Side-chain swaps in a nanobody against a Salipaludibacillus phage protein

The target is a phage protein from Salipaludibacillus, possibly just one domain of it: MAREELLKDVQTLLYELKETPILKNQTIFRLNETIKELRNMELNPNFTGTIQEIHIFADKVITSSHPNDVVHHHSLNIARWIEEVGLLINGGGKVTIDYEQRKGREV

The starting nanobody, numbered sequentially like the target: QVQLVESGGGLVRTGGSLRLSCAASGSIDSGSLFKWYRQAPGLQREWIATIFGDGDTLYASSVEGRFTGSRENEETVYLYLNNLEPEDTAVYYCEVDQVAGNKFYWGQGTQVTVSS

All structures and binding effects here are computed estimates that experiments would still have to confirm.

The first design carries p.Ser32Asn in the binder's CDR1, where the serine has no steady contact with the target. In terms of predicted binding, this is an improvement over the starting sequence, and it becomes the baseline, the best design so far, on which further swaps are made. Asn32 only grazes target Leu76. Elsewhere, binder Lys35 now packs against target Arg80, while binder Val99 leaves Leu76. These small shifts do not clearly explain the gain.

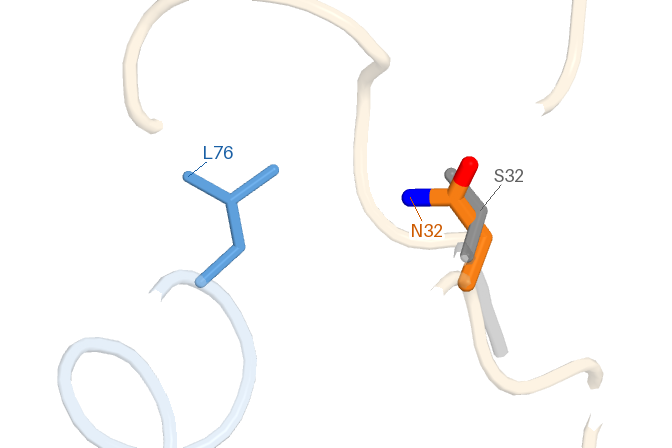
The p.Ser32Asn swap near target Leu76, with the old side chain gray, the new one orange and target residues blue. In every panel, a dashed line is a polar contact in that particular model; the description keeps to bonds found in a majority of the models.

Next is p.Phe52Asn in CDR2. The phenylalanine packs against target Glu53, Ile56, Lys60 and His74. Here the variant is predicted to bind far worse, and the modelling finds no reliable placement for it. A small polar amide probably cannot replace a broad ring that covers both isoleucine and the carbon stems of charged residues.

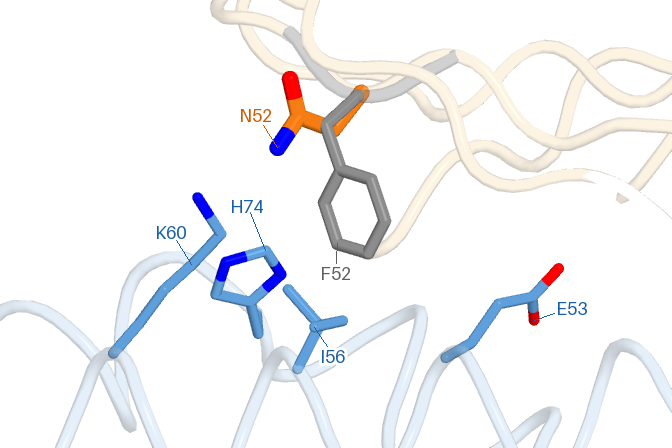
The p.Phe52Asn variant laid onto the baseline pose, with target Glu53, Ile56, Lys60 and His74.

One design combines p.Ser30Phe in CDR1 with p.Glu95Tyr in CDR3. Ser30 brushes target His73, and Glu95 forms a salt bridge with target Arg80. Introducing the pair sharply decreases predicted affinity and leaves the binding geometry uncertain. Losing a negative partner for Arg80 is a plausible cause, but either new ring could also crowd the interface.

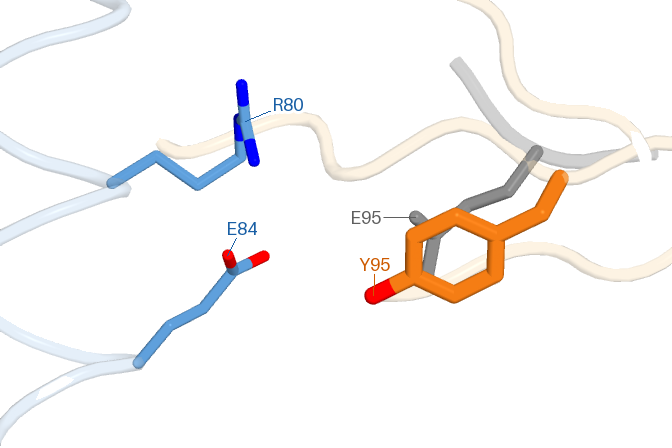
The p.Glu95Tyr swap with target Arg80 and Glu84.

Now consider p.Leu58Tyr in CDR2, where leucine rests on target Gln52, Glu53 and Ile56, all in one helix. The prediction: a much worse binder, with no dependable pose. Tyrosine also offers a nonpolar surface, but it is longer and flatter, which suggests that this patch is particular about shape.

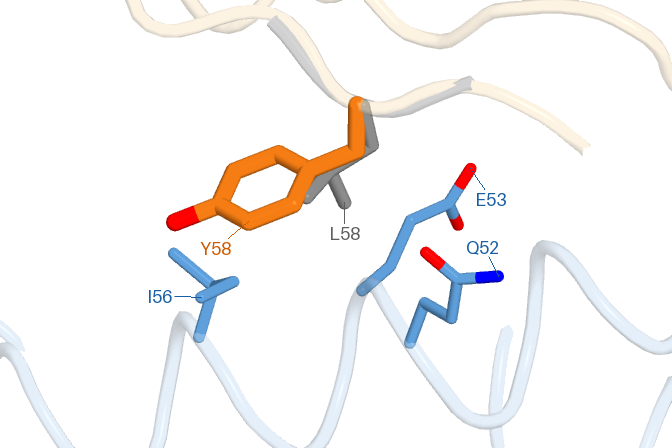
The p.Leu58Tyr variant laid onto the baseline pose, with target Gln52, Glu53 and Ile56.

Two CDR1 swaps come together in p.Ser30His and p.Leu33Tyr. Ser30 lightly touches target His73, while Leu33 packs against target Glu53 and Asn77. In computed binding, this is a large step backward from the baseline, and no convincing complex emerges. Tyrosine may be too bulky for the leucine's space, although the histidine could equally be responsible.

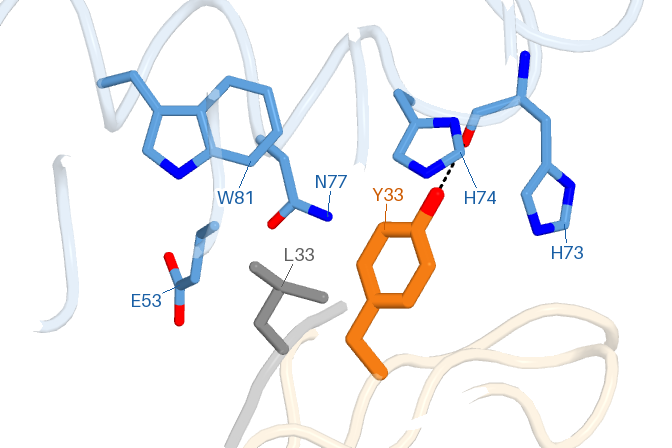
The p.Leu33Tyr swap among target Glu53, His73, His74, Asn77 and Trp81.

Another design pairs p.Leu58Asp with p.Tyr105Ser in CDR3. Leu58 covers target Gln52, Glu53 and Ile56, and Tyr105 lies against target Gly104. This variant is expected to bind far worse and cannot be positioned reliably. Aspartate would remove nonpolar cover and bring a negative charge near Glu53, while serine would give up the ring's packing. Their effects cannot be separated.

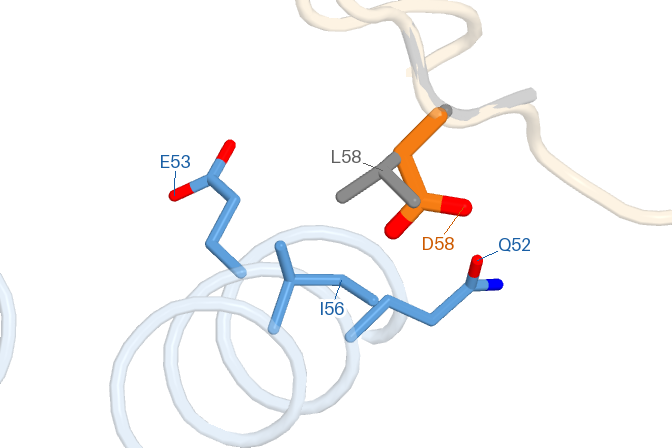
The p.Leu58Asp swap with target Gln52, Glu53 and Ile56, the variant laid onto the baseline pose.

The swap p.Asp54Asn changes a CDR2 residue that forms a salt bridge with target Lys60. Introducing it greatly lowers modelled affinity, and the binder has no trustworthy placement. Asparagine has almost the shape of aspartate but no charge, so the result points to the value of negative charge near Lys60. An effect on the loop's conformation is also possible.

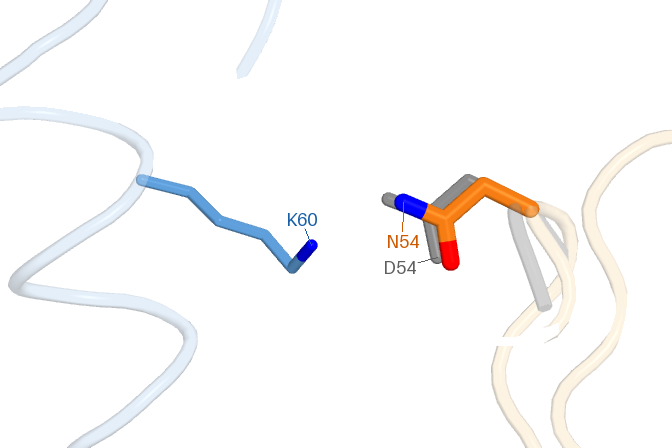
The p.Asp54Asn variant laid onto the baseline pose beside target Lys60.

Take p.Asp54Leu together with p.Phe104Ser in CDR3. Asp54 pairs with target Lys60, and Phe104 packs on target Arg80. The forecast: a far weaker binder, without a settled pose. Removing the charge at 54 might suffice, given the asparagine result, so this design says little about Phe104 by itself.

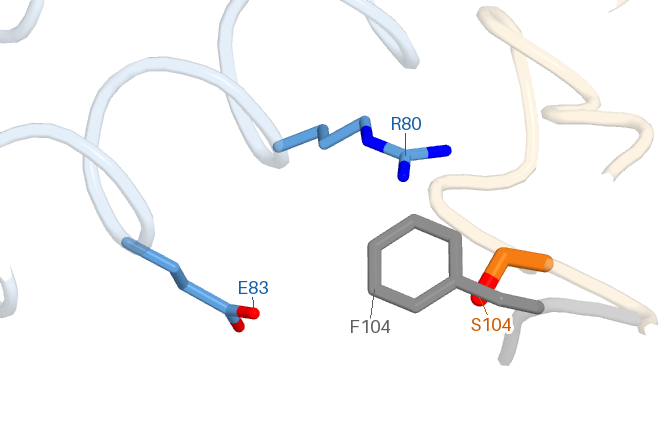
The p.Phe104Ser swap with target Arg80 and Glu83, the variant laid onto the baseline pose.

With p.Lys35Gly we return to CDR1. The lysine forms salt bridges with target Glu53 and Glu84 and packs against target Arg80, despite their like charges. For predicted binding, this is a major setback relative to the baseline, with no credible complex. Glycine has no side chain, so it presumably leaves a gap and deprives both glutamates of their partner. It may also loosen the nanobody's fold.

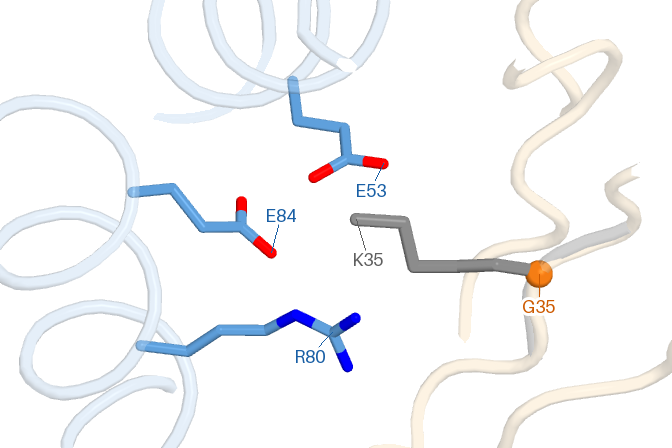
The p.Lys35Gly variant laid onto the baseline pose, with target Glu53, Arg80 and Glu84.

In CDR3, p.Asp97Phe comes with its neighbor p.Gln98Asp. In the baseline, Asp97 only skims target Leu76, Asn77 and Arg80, and Gln98 skims Leu76. This variant is predicted to bind better, and it becomes the baseline. Phe97 packs against target Ala79, Arg80 and Glu83, while Asp98 makes no steady contact. Binder Asp29 now packs on Leu76, and binder Leu33 gains packing and a backbone hydrogen bond with Arg80. A hydrogen bond from binder Gln44 to target Asn44 is lost. The ring plausibly fills loosely covered space along the helix, but neither swap is tested alone, so the credit belongs to the pair.

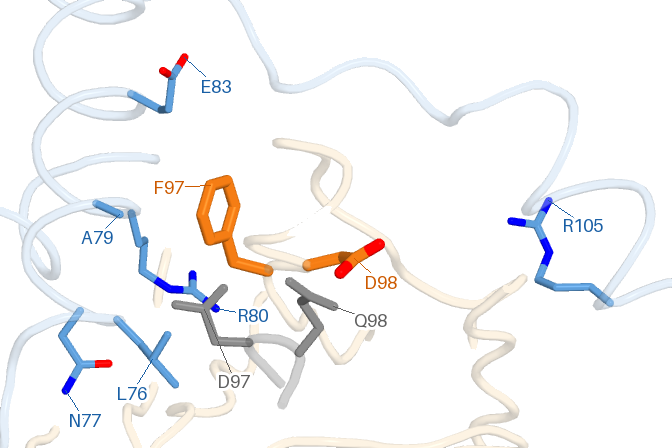
The p.Asp97Phe and p.Gln98Asp swaps with target Leu76, Asn77, Ala79, Arg80, Glu83 and Arg105.

The following design joins p.Thr50Asn in CDR2 to p.Asn102Phe in CDR3. Binder Thr50 packs on and hydrogen bonds to target Glu53, and Asn102 does the same with target Glu83. Introducing both cuts predicted affinity steeply and leaves the pose unresolved. Asparagine may not reproduce threonine's geometry, and phenylalanine may sit poorly beside a carboxylate. Either could account for the loss.

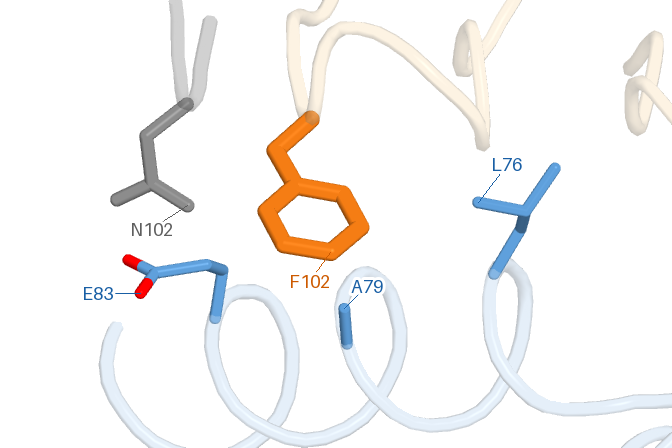
The p.Asn102Phe swap with target Leu76, Ala79 and Glu83, the variant laid onto the baseline pose.

Now p.Phe104Leu is made alone. In this baseline, the ring packs on target Arg80, Glu83 and Glu84. The computed outcome: a worse binder. Leu104 keeps Arg80 and Glu84 and reaches target Gln101, but loses Glu83. A flat ring probably covers these long side chains better than a smaller, branched group does.

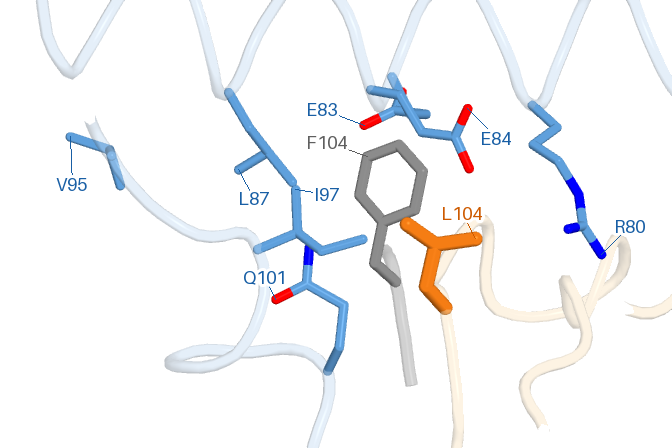
The p.Phe104Leu swap among target residues including Arg80, Glu83, Glu84 and Gln101.

The swap p.Asn102Lys replaces the amide that packs on and hydrogen bonds to target Glu83. In terms of predicted binding, it is neither a gain nor a loss, and the baseline stays. Lys102 makes only slight contact with Glu83, while binder Val99 picks up target Ala79. A nearby opposite charge does not guarantee a salt bridge, and the original hydrogen bond appears dispensable.

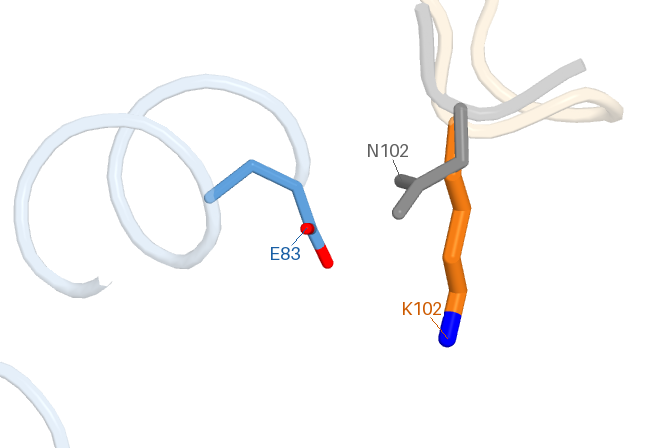
The p.Asn102Lys swap beside target Glu83.

Back in CDR2, p.Leu58Glu replaces the leucine lying on target Gln52, Glu53 and Ile56. This variant is modelled to bind far worse. The binder shifts its pose, and Glu58 has no steady target contact. Lost nonpolar packing is a likely reason, perhaps compounded by repulsion from Glu53.

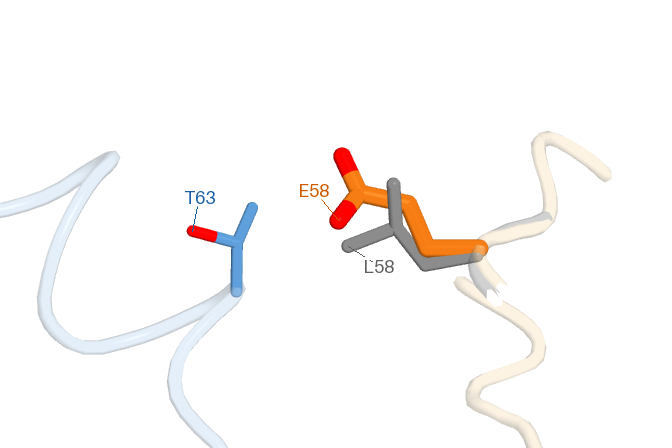
The p.Leu58Glu swap near target Thr63, with the old binder laid onto the new pose.

With p.Asn102His, the change again falls on the residue that packs on and hydrogen bonds to target Glu83. Introducing histidine leaves predicted affinity about the same, so Asn102 is retained. His102 keeps the hydrogen bond, binder Gln44 regains its bond to target Asn44, and binder Val99 packs on target Ala79. Added contacts need not add strength, and position 102 seems to accept several polar side chains.

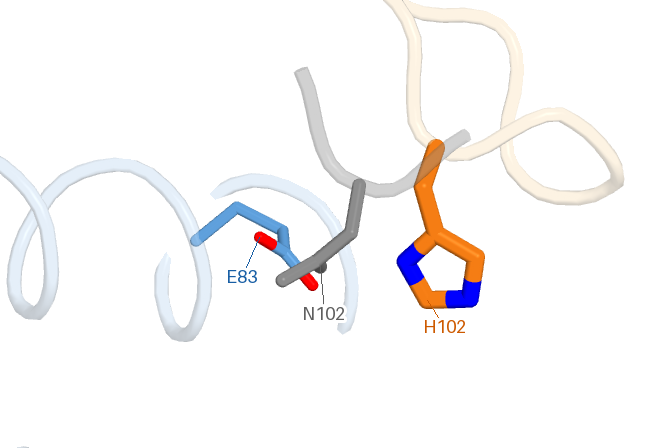
The p.Asn102His swap beside target Glu83.

Consider p.Asp56Glu with p.Leu58Arg, both in CDR2. Asp56 forms a salt bridge with target Lys60, and Leu58 contacts target Gln52, Glu53 and Ile56. The prediction: a weaker binder. Glu56 preserves the bridge, but Arg58 packs only on Ile56. Binder Phe52 gains packing on Ile56, and binder Val99 on target Ala79. Reduced coverage at 58 would fit the other swaps there, though the longer acid at 56 may contribute.

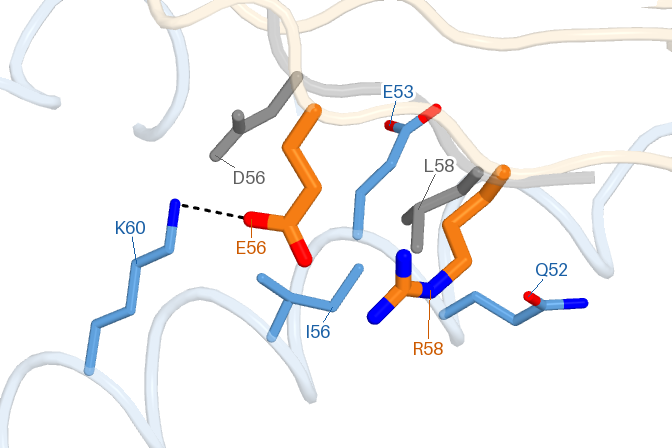
The p.Leu58Arg and p.Asp56Glu swaps with target Gln52, Glu53, Ile56 and Lys60.

The best design overall carries p.Ser32Asn, p.Asp97Phe and p.Gln98Asp. It is predicted to bind far better than the starting nanobody, with a confidently modelled interface.

Its sequence is: QVQLVESGGGLVRTGGSLRLSCAASGSIDSGNLFKWYRQAPGLQREWIATIFGDGDTLYASSVEGRFTGSRENEETVYLYLNNLEPEDTAVYYCEVFDVAGNKFYWGQGTQVTVSS

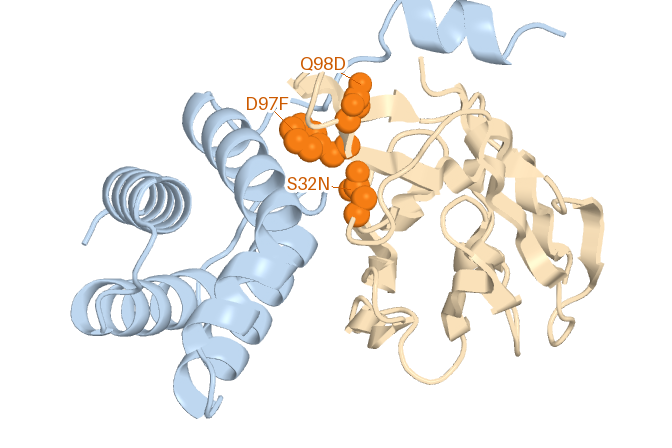
The final complex, with the target pale blue, the binder pale orange and the side chains that differ from the start as orange spheres.

The predictions favor a binder that covers two helical patches of this target. Around target Gln52, Glu53 and Ile56, they favor phenylalanine at binder 52 and leucine at 58. Around target Ala79, Arg80, Glu83 and Glu84, they favor aromatic rings at binder 104 and 97, the latter tested only alongside Asp98. Asn32 is also preferred, for unclear reasons, and framework residues Trp47 and Trp106 extend the modelled contact surface.

Complementary charges accompany this packing: binder Lys35 for target Glu53 and Glu84, binder Glu95 for Arg80, and binder Asp56 for Lys60. Asp54 also seems worth keeping, although its bridge is not among the final model's contacts. Binder Leu33 and Thr50 contribute packing and hydrogen bonds, but like Glu95 and Asp56 they are changed only in pairs, so their requirements are less certain. Position 102 tolerates asparagine, lysine or histidine. The predictions disfavor shrinking the rings at 52 and 104, removing the charges at 35 and 54, and putting a charged or bulkier side chain at 58.